The target is BolA-like protein 2 from Lygus hesperus.

Target sequence: MAITAEHLHQVLHKGIKYNNLIIQDITNPNCGTSFNIYMCSPTFDSLNMVKRHRMVYSILENEMPNIHALTLKLWSTEEWPRNSASIPTHLLNSDYGPSNGQDSNM

Starting nanobody sequence: QVQLQESGGGLVQAGGSLRLSCAASGNIFSIYEMGWYRQAPGKEREFVAAIIGNDFTDYADSVKGRFTISRDNAKNTVYLQMNSLKPEDTAVYYCASNFGLYWGQGTQVTVSS

Predicted starting complex, target first:
């Protein structure tokens, strides 16, 4: 099974509520499968940064051995407005939006 | 493949200090997180401390204020400075990377009263 951005989306969608999710495939032929993931989730509101990373790595545990490099930017709902400014503008159109699609409170 | 080797364990009196080291080798460019866990006899392995990049640390409540995790990227080594040690800190201490993808063999820490 190839690790694609869409596969990661499906796994994360099942594993965590999010308000915003951007998955950037940065795979380099010389380095192997690589991604940047930007996520805002209300689940992170009560978690420090290490706990946020632990949660996401746990959700992706079956994928992690096949990913060469993974950079995570994981923000709480209060942190999103300020920190999302650091996301390259062209990636904002790639946001999957809220994890339930039709329910912005998820 | 990543290999982790702990060192610095030993016997120390309560109130004393020890510094544990964990040297990483192999494909070190794949390492995003380094952490310490411990297991006392008859208990489950428990989280002690973690560091991500250069900036983010977390500690178990039982060690906050007494233990400090740090990283020397030039040596590919993570450290656990353990101060004000208590008998309940007695355990085998394990270094781990990427939240448990790779593990060291452990080093014994014994704190006598």
């Amino acid at each position: 099974m190839a690790i694609t951005a869409e596969h990661l989306h499906q796994v994360l969608h099942k594993g965590i509520k999010y308000n915003n999710l951007i998955i950037q495939d940065i795979t380099n032929p010389n380095c192997g499968t690589s991604f940047n993931i930007y996520m805002c989730s209300p689940t992170f509101d009560s978690l420090n940064m290490v706990k946020r990373h632990r949660m996401v790595y746990s959700i992706l545990e079956n994928e992690m051995p096949n990913i060469h490099a993974l950079t995570l930017k994981l923000w709480s709902t209060e942190e999103w407005p300020r920190n999302s400014a650091s996301i390259p503008t062209h990636l904002l159109n790639s946001d999957y939006g809220p994890s339930n699609g039709q329910d912005s409170n998820m | 493949q990543v290999q982790l080797q702990e060192s610095g364990g030993g016997l120390v009196q309560a109130g004393g200090s020890l510094r544990l080291s964990c040297a990483a080798s192999g494909n070190i460019f794949s390492i995003y997180e380094m952490g310490w866990y411990r297991q006392a006899p008859g208990k489950e392995r428990e989280f002690v401390a973690a560091i991500i990049g250069n900036d983010f640390t977390d500690y178990a409540d039982s060690v906050k204020g007494r233990f400090t995790i740090s990283r020397d990227n030039a040596k590919n080594t993570v450290y656990l400075q353990m101060n004000s040690l208590k008998p309940e800190d007695t355990a085998v201490y394990y270094c781990a990377s990427n939240f448990g993808l790779y593990w060291g063999q452990g080093t014994q820490v014994t704190v006598s009263s």

All structures and shifts in binding described here are computed predictions, with no measurement to confirm them.

## Mutant 1: Ile28 and Ile52

The binder, numbered sequentially, takes Ile28→Thr in CDR1 and Ile52→Phe in CDR2. Ile28 has no stable contact, while Ile52 rests against target Val50 and His53. The predicted verdict is much worse binding, so the starting design remains the incumbent. No reliable pose emerges, possibly because a ring is too bulky at 52.

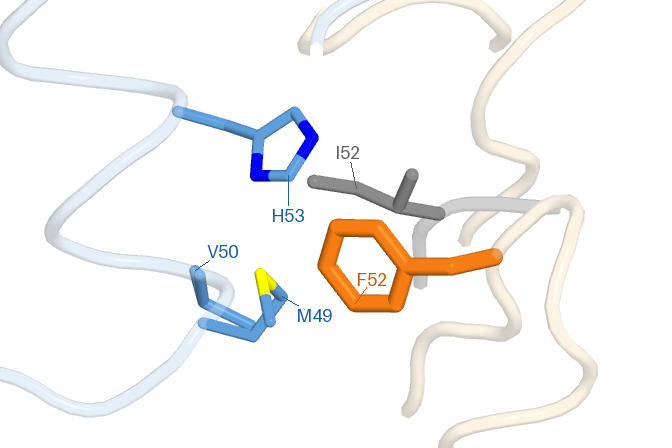
Ile52→Phe beside target Met49, Val50 and His53, with the old side chain gray, the new one orange and target residues blue. Here and below, any dashes link polar atoms that lie close in one sampled model; the discussion ignores those that don't recur across predictions.

## Mutant 2: Phe56 and Asp58

Phe56→Leu and Asp58→Thr both alter CDR2. Phe56 covers target Met49; Asp58 hydrogen-bonds to target Asn48, touches Val50 and forms a salt bridge with Lys51. With these changes, engagement will likely be severely impaired. The binder's placement becomes uncertain, and losing the charge opposite Lys51 may contribute.

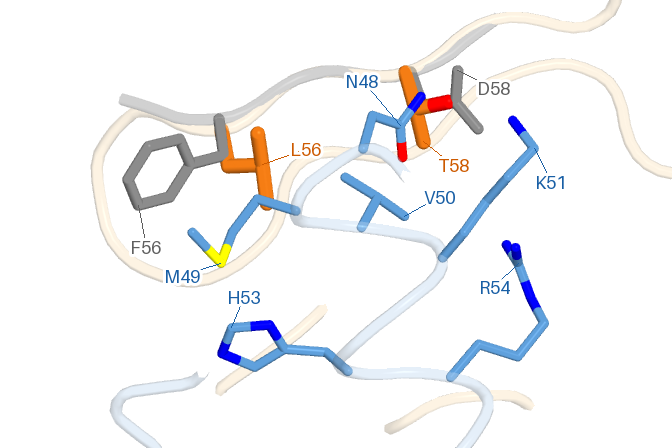
Phe56→Leu and Asp58→Thr, overlaid on the earlier pose near target Asn48, Met49, Val50 and Lys51.

## Mutant 3: Ile52 and Asn98

Ile52→Leu reshapes the contact with target Val50 and His53, while Asn98→Trp enlarges a CDR3 residue that grazes target Tyr57. The affinity prediction points down. No dependable pose explains why, though leucine's shifted branch or tryptophan's bulk could fit poorly.

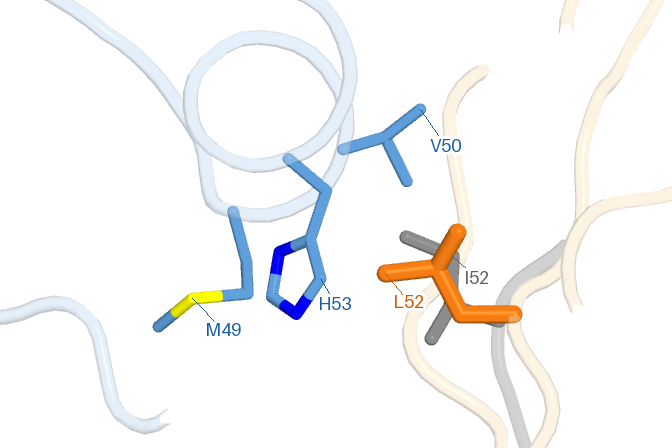
Ile52→Leu beside target Met49, Val50 and His53.

## Mutant 4: Ser30 and Phe99

Ser30→Leu accompanies Phe99→Tyr. Ser30 in CDR1 only brushes target His68, whereas Phe99 in CDR3 nestles among target Val50, His53, Arg54 and Tyr57. Predicted affinity falls sharply. The complex cannot be modelled with confidence; perhaps the site around the ring has no room for a hydroxyl.

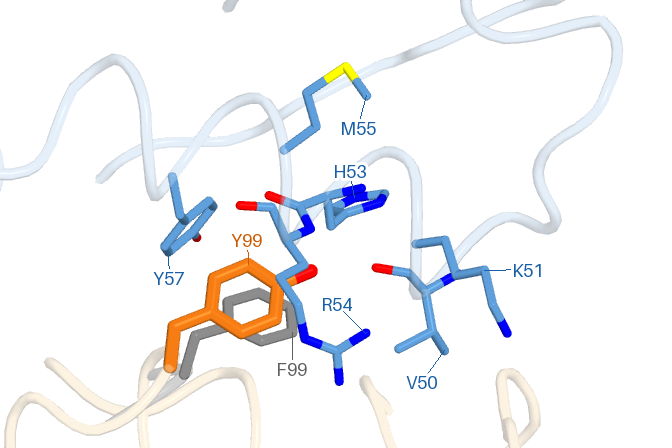
Phe99→Tyr, overlaid on the earlier pose among target Val50, His53, Arg54 and Tyr57.

## Mutant 5: Phe56 and Asp58

Phe56→Met and Asp58→Ser replace the ring on target Met49 and the carboxylate linking target Asn48 and Lys51. This variant is expected to bind far more weakly than the incumbent. It has no convincing pose, plausibly because flexible methionine and short, neutral serine reproduce neither the flat packing surface nor the salt bridge.

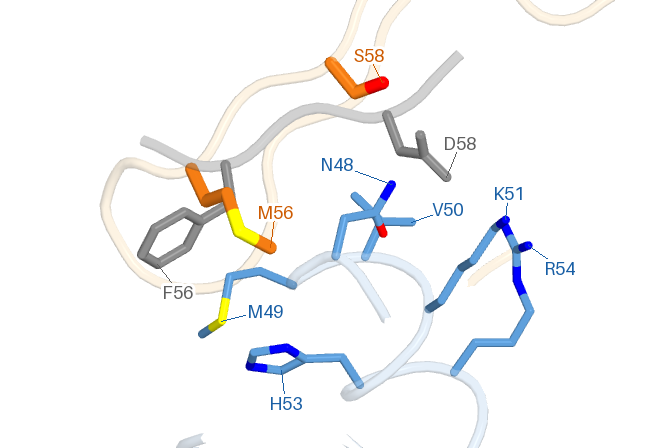
Phe56→Met and Asp58→Ser near target Asn48, Met49, Val50 and Lys51.

## Mutant 6: Ser30 and Ile52

Ser30→His enlarges the residue skimming target His68, and Ile52→Val trims the one against target Val50 and His53. The computed verdict is improved binding, and both changes enter the incumbent.

His30 hydrogen-bonds to the backbone of target Ile67, and Val52 keeps both of isoleucine's partners, although framework Phe47 loses contact with target Arg54. The new bond may supply the gain while valine preserves the branched shape, but neither change is tested alone.

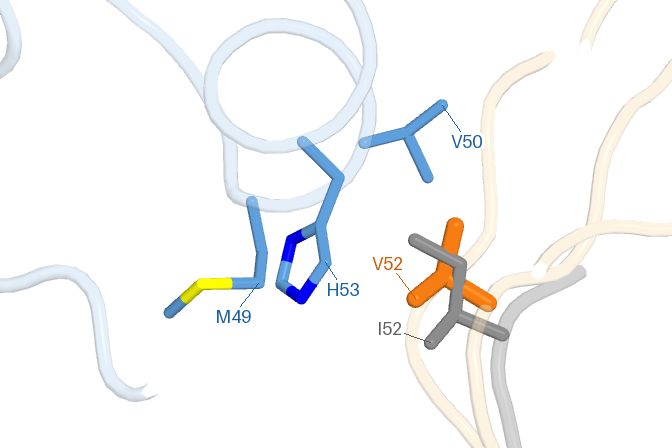
Ile52→Val beside target Met49, Val50 and His53.

## Mutant 7: Phe29 and Leu101

Phe29→Asp removes a CDR1 ring lying against target His68, and Leu101→Phe alters a CDR3 residue that hardly reaches target Tyr57. If the binder takes on both, engagement will likely be impaired. Phe101 finds target Pro65, but Asp29 has no lasting contact and binder Asn98 leaves Tyr57. The lost packing probably outweighs the gain.

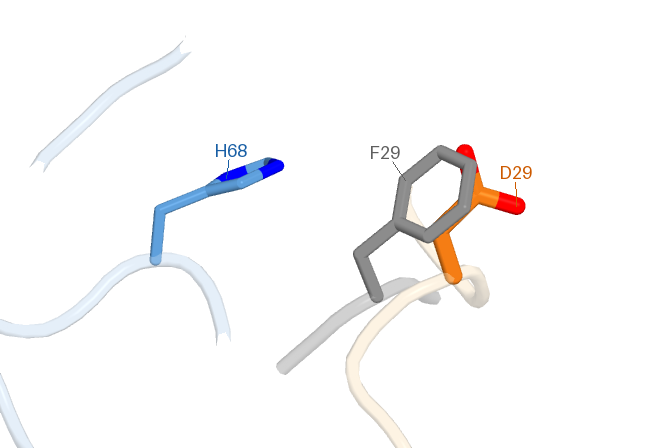
Phe29→Asp beside target His68.

## Mutant 8: Tyr32 and Phe99

Tyr32→Leu replaces a CDR1 ring on target Tyr57 and Met64; Phe99→Asn replaces the ring among target Val50, His53, Arg54 and Tyr57. The affinity prediction is roughly flat, and the incumbent stays.

Leu32 reaches target His53, Tyr57, Leu70 and Leu72, while Asn99 hydrogen-bonds to the side chain and backbone of Arg54 and still touches Tyr57. Binder His30 trades its bond to target Ile67 for a backbone bond with His68. The rearranged contacts may compensate for the missing rings.

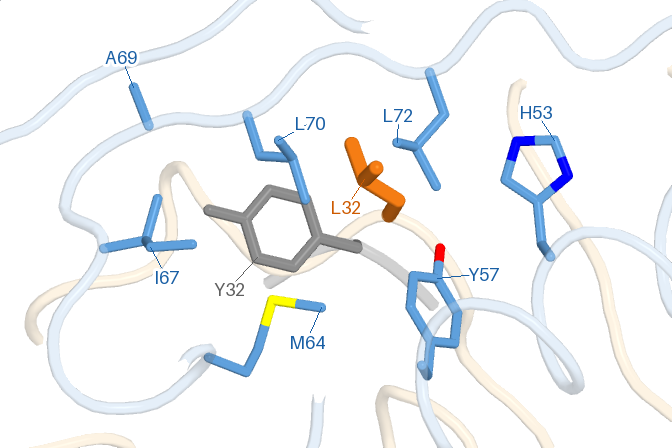
Tyr32→Leu among target His53, Tyr57, Met64, Leu70 and Leu72.

## Mutant 9: Tyr32 and Phe56

Tyr32→Phe removes the hydroxyl from the ring on target Tyr57 and Met64, and Phe56→Ile replaces the ring on target Met49. Predicted affinity drops steeply. Both new residues keep those partners, though binder Asn98 loses its packing against Tyr57. The contacts do not explain so large a fall.

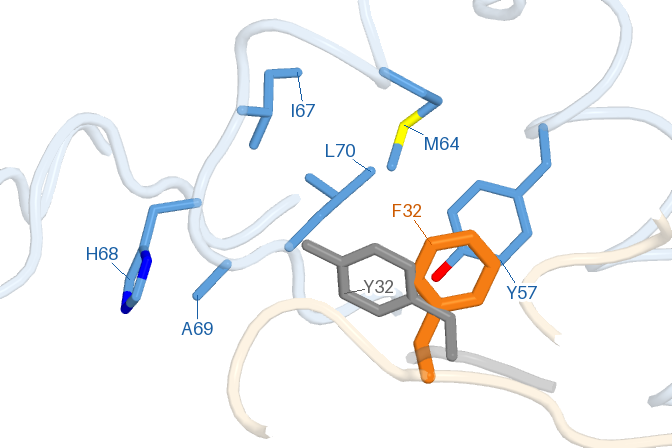
Tyr32→Phe beside target Tyr57 and Met64.

## Mutant 10: Tyr32 and Phe99

Tyr32→Phe now comes with Phe99→Gln. Tyr32 meets target Tyr57 and Met64, and Phe99 spans the target helix from Val50 to Tyr57. The variant is modelled as a much weaker binder than the incumbent. Phe32 adds target Leu70, but Gln99 holds only Arg54, and binder His30 loses its bond to target Ile67. A new salt bridge from binder Glu33 to Arg54 apparently cannot cover the losses.

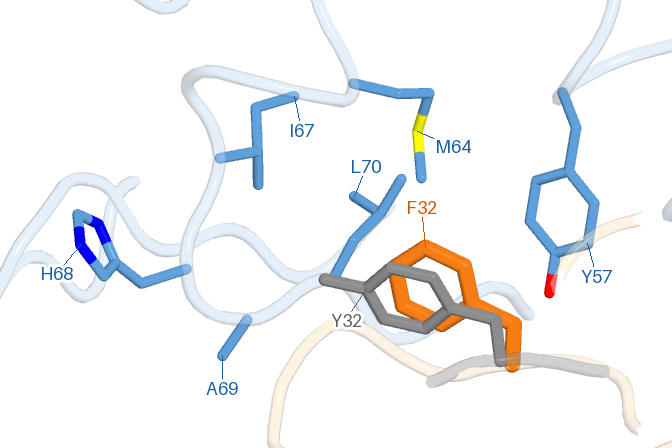
Tyr32→Phe near target Tyr57, Met64 and Leu70.

## Mutant 11: Phe56 and Leu101

Phe56→Val shrinks the residue covering target Met49, and Leu101→Ile reshapes one grazing target Tyr57. The predicted verdict is greatly worsened binding. Val56 touches target Met49 and Val50, but Ile101 has no steady partner. Binder His30, Asp58 and Asn98 each lose an interaction, including the salt bridge to target Lys51, suggesting a disturbance across all three loops.

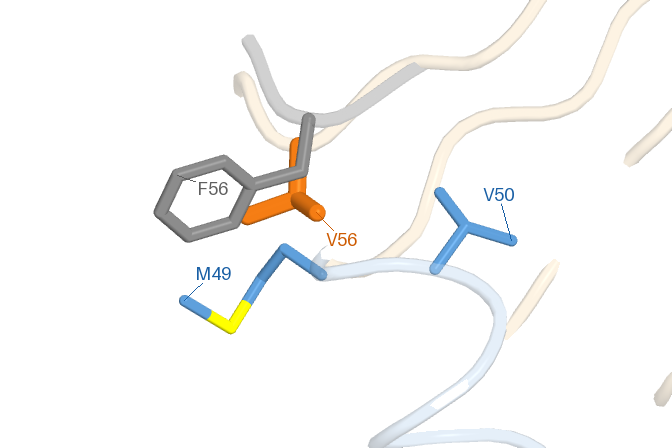
Phe56→Val beside target Met49 and Val50.

## Mutant 12: Tyr32 and Val52

Tyr32→Gly deletes the side chain on target Tyr57 and Met64, while Val52→Ile restores the original residue against target Val50 and His53. With this pair, engagement will likely be greatly enhanced, and the mutant becomes the incumbent.

Gly32 scarcely meets Tyr57, Ile52 keeps the same partners, and binder Asn27 gains a hydrogen bond to the backbone of target His68. Removing the ring may let CDR1 settle against that target loop, although isoleucine's extra carbon could also help.

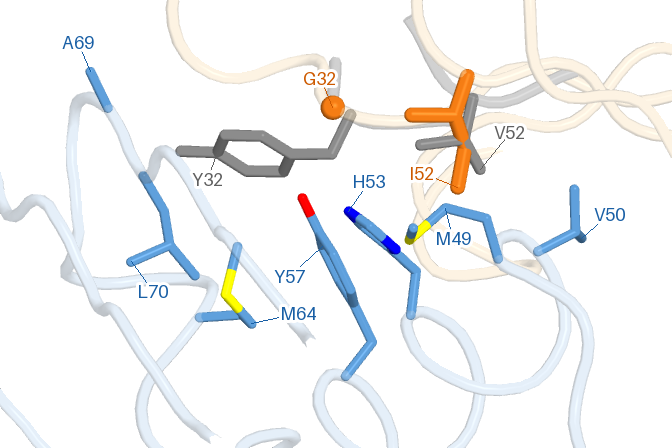
Tyr32→Gly and Val52→Ile with target Val50, His53, Tyr57 and Met64.

## Mutant 13: His30 and Phe99

His30→Ile is paired with Phe99→Asp. His30 now touches target Met64 and bonds to the backbones of Ile67 and His68; Phe99 covers target Val50, His53, Arg54 and Tyr57. The affinity prediction points sharply down. Ile30 packs along the same region without hydrogen bonds, and Asp99 retains only Arg54, forming a salt bridge. Charge pairing seems a poor exchange for the combined loss of bonds and aromatic packing.

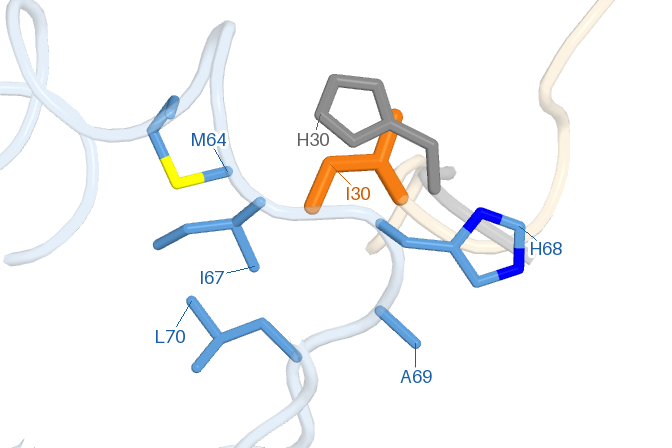
His30→Ile beside target Met64, Ile67, His68 and Ala69.

## Mutant 14: Gly32 and Leu101

Gly32→Tyr returns a ring where glycine skims target Tyr57, and Leu101→Ala shortens a residue now resting on target Met64. Predicted affinity goes far down. Tyr32 regains Tyr57 and Met64, but Ala101 loses contact, binder His30 leaves Met64, and binder Asn27 loses both bonds to target His68. This fits the idea that tyrosine displaces CDR1, though the shortened residue at 101 may share the blame.

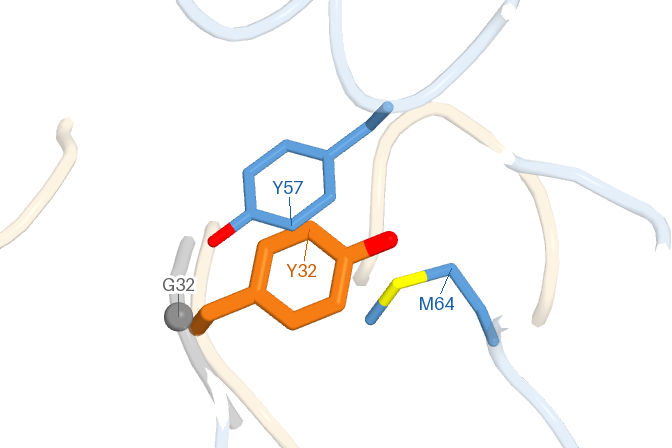
Gly32→Tyr beside target Tyr57 and Met64.

## Mutant 15: Asp58 and Asn98

Asp58→Pro removes the polar partner of target Asn48 and Lys51, and Asn98→Asp charges a residue lying against target Tyr57. This variant is predicted to be a far weaker binder than the incumbent. Its pose is unresolved. Proline cannot form the salt bridge and may distort the backbone, while burying a charge at 98 could be costly.

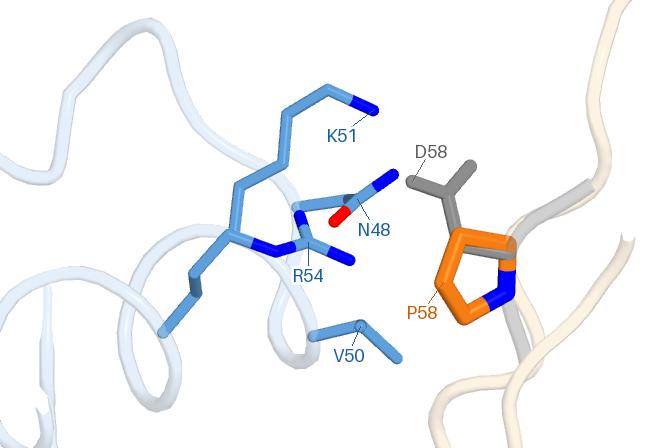
Asp58→Pro, overlaid on the earlier pose near target Asn48, Val50 and Lys51.

## Mutant 16: Ile52 and Asn98

Ile52→Tyr alters the contact with target Val50 and His53, and Asn98→Met the contact with target Tyr57. The computed verdict is much poorer binding. No trustworthy pose results. As with phenylalanine and leucine, the outcome suggests that 52 prefers a compact, beta-branched residue, though each comparison includes a second change.

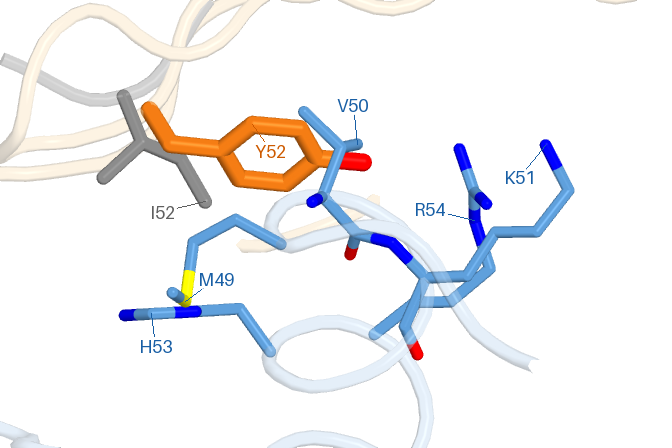
Ile52→Tyr, overlaid on the earlier pose near target Met49, Val50 and His53.

## Mutant 17: Phe56 and Asp58

Phe56→Trp enlarges the ring on target Met49, while Asp58→Val makes the residue facing target Asn48, Val50 and Lys51 nonpolar. If the binder adopts both, engagement will likely suffer badly. It cannot be placed reliably. Valine offers neither of aspartate's polar interactions, and tryptophan may add crowding.

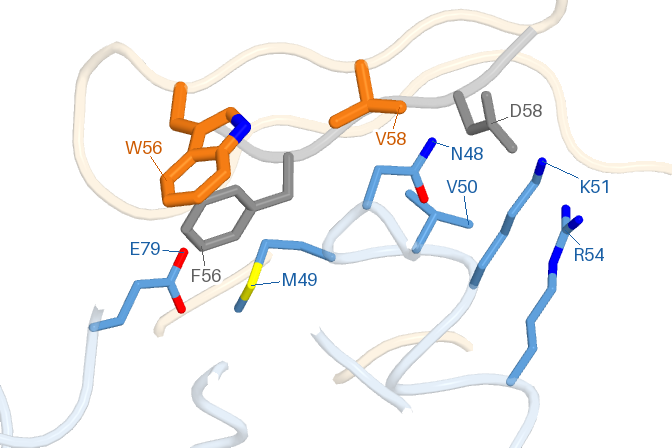
Phe56→Trp and Asp58→Val near target Asn48, Met49, Val50 and Lys51.

## Mutant 18: Phe56 and Phe99

Phe56→Trp and Phe99→Gln replace the rings on target Met49 and on the Val50 to Tyr57 helix face. The affinity prediction is far lower. Trp56 keeps Met49, but Gln99 reaches only target Arg54, and binder Asn27, His30 and Asp58 each lose a hydrogen bond. Reduced helix coverage is a likely contributor, despite binder Glu33 again pairing with Arg54.

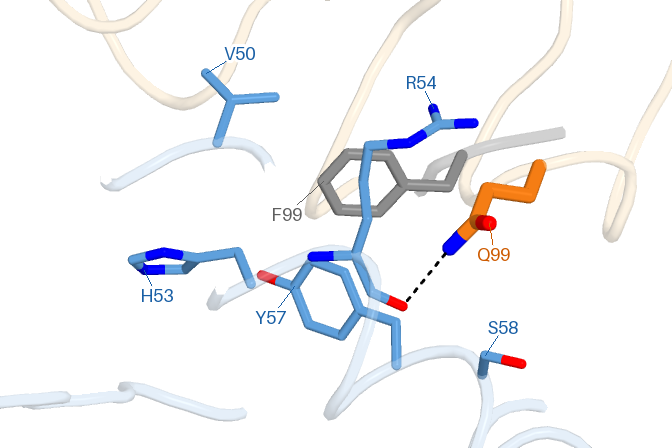
Phe99→Gln among target Val50, His53, Arg54 and Tyr57.

## Mutant 19: Asn27 and Leu101

Asn27→Ser shortens the CDR1 residue bonded to both backbone and side chain of target His68, and Leu101→Trp enlarges the one on target Met64. Predicted affinity declines steeply. Trp101 keeps Met64 and adds target Pro65, but Ser27 has no stable contact. Serine is probably too short to reach His68, and the extra packing does not appear to compensate.

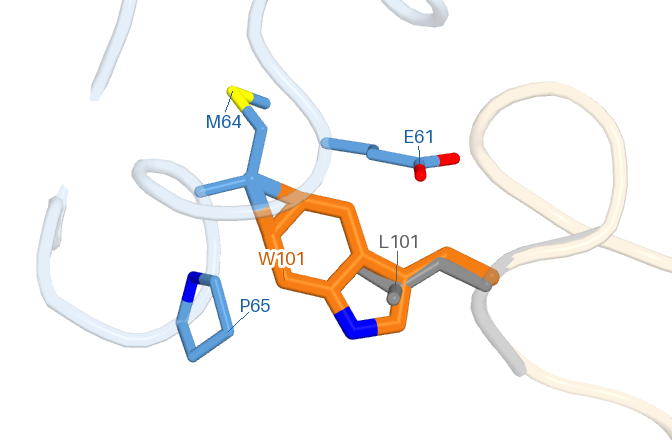
Leu101→Trp beside target Glu61, Met64 and Pro65.

## The resulting design

The best design is mutant 12, which differs from the start by Ser30→His and Tyr32→Gly. It is predicted to bind far better than the starting nanobody, and its interface is modelled with confidence.

Final sequence: QVQLQESGGGLVQAGGSLRLSCAASGNIFHIGEMGWYRQAPGKEREFVAAIIGNDFTDYADSVKGRFTISRDNAKNTVYLQMNSLKPEDTAVYYCASNFGLYWGQGTQVTVSS

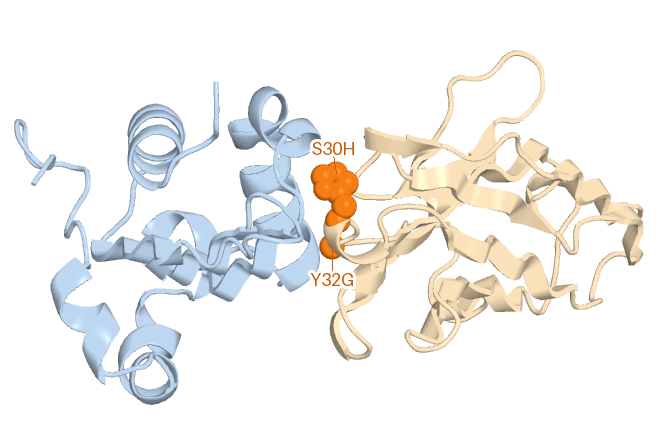
The final complex, with the target pale blue, the binder pale orange and the changes Ser30→His and Tyr32→Gly as orange spheres.

## What the target wants

The predictions favor hydrophobic coverage of the target helix from Met49 to Tyr57: phenylalanine at binder 56, beta-branched isoleucine or valine at 52, and phenylalanine at 99. At the edges of this patch, they favor binder Asp58 for target Asn48 and Lys51, neutral Asn98 against target Tyr57, and medium-sized Leu101 against target Met64. The target loop at Ile67 and His68 appears to want hydrogen bonds from binder Asn27 and His30, with glycine at 32 probably giving them room.

The predictions argue against rings at 52, replacing Phe56 or Asp58, shortening Asn27 and restoring Tyr32. More polar residues at 99 also fare badly, except for asparagine alongside Leu32, which only breaks even. Added contacts with target Arg54 or Pro65 bring no predicted gain when established ones are lost. Because every mutant carries two changes, these preferences for single positions remain inferences.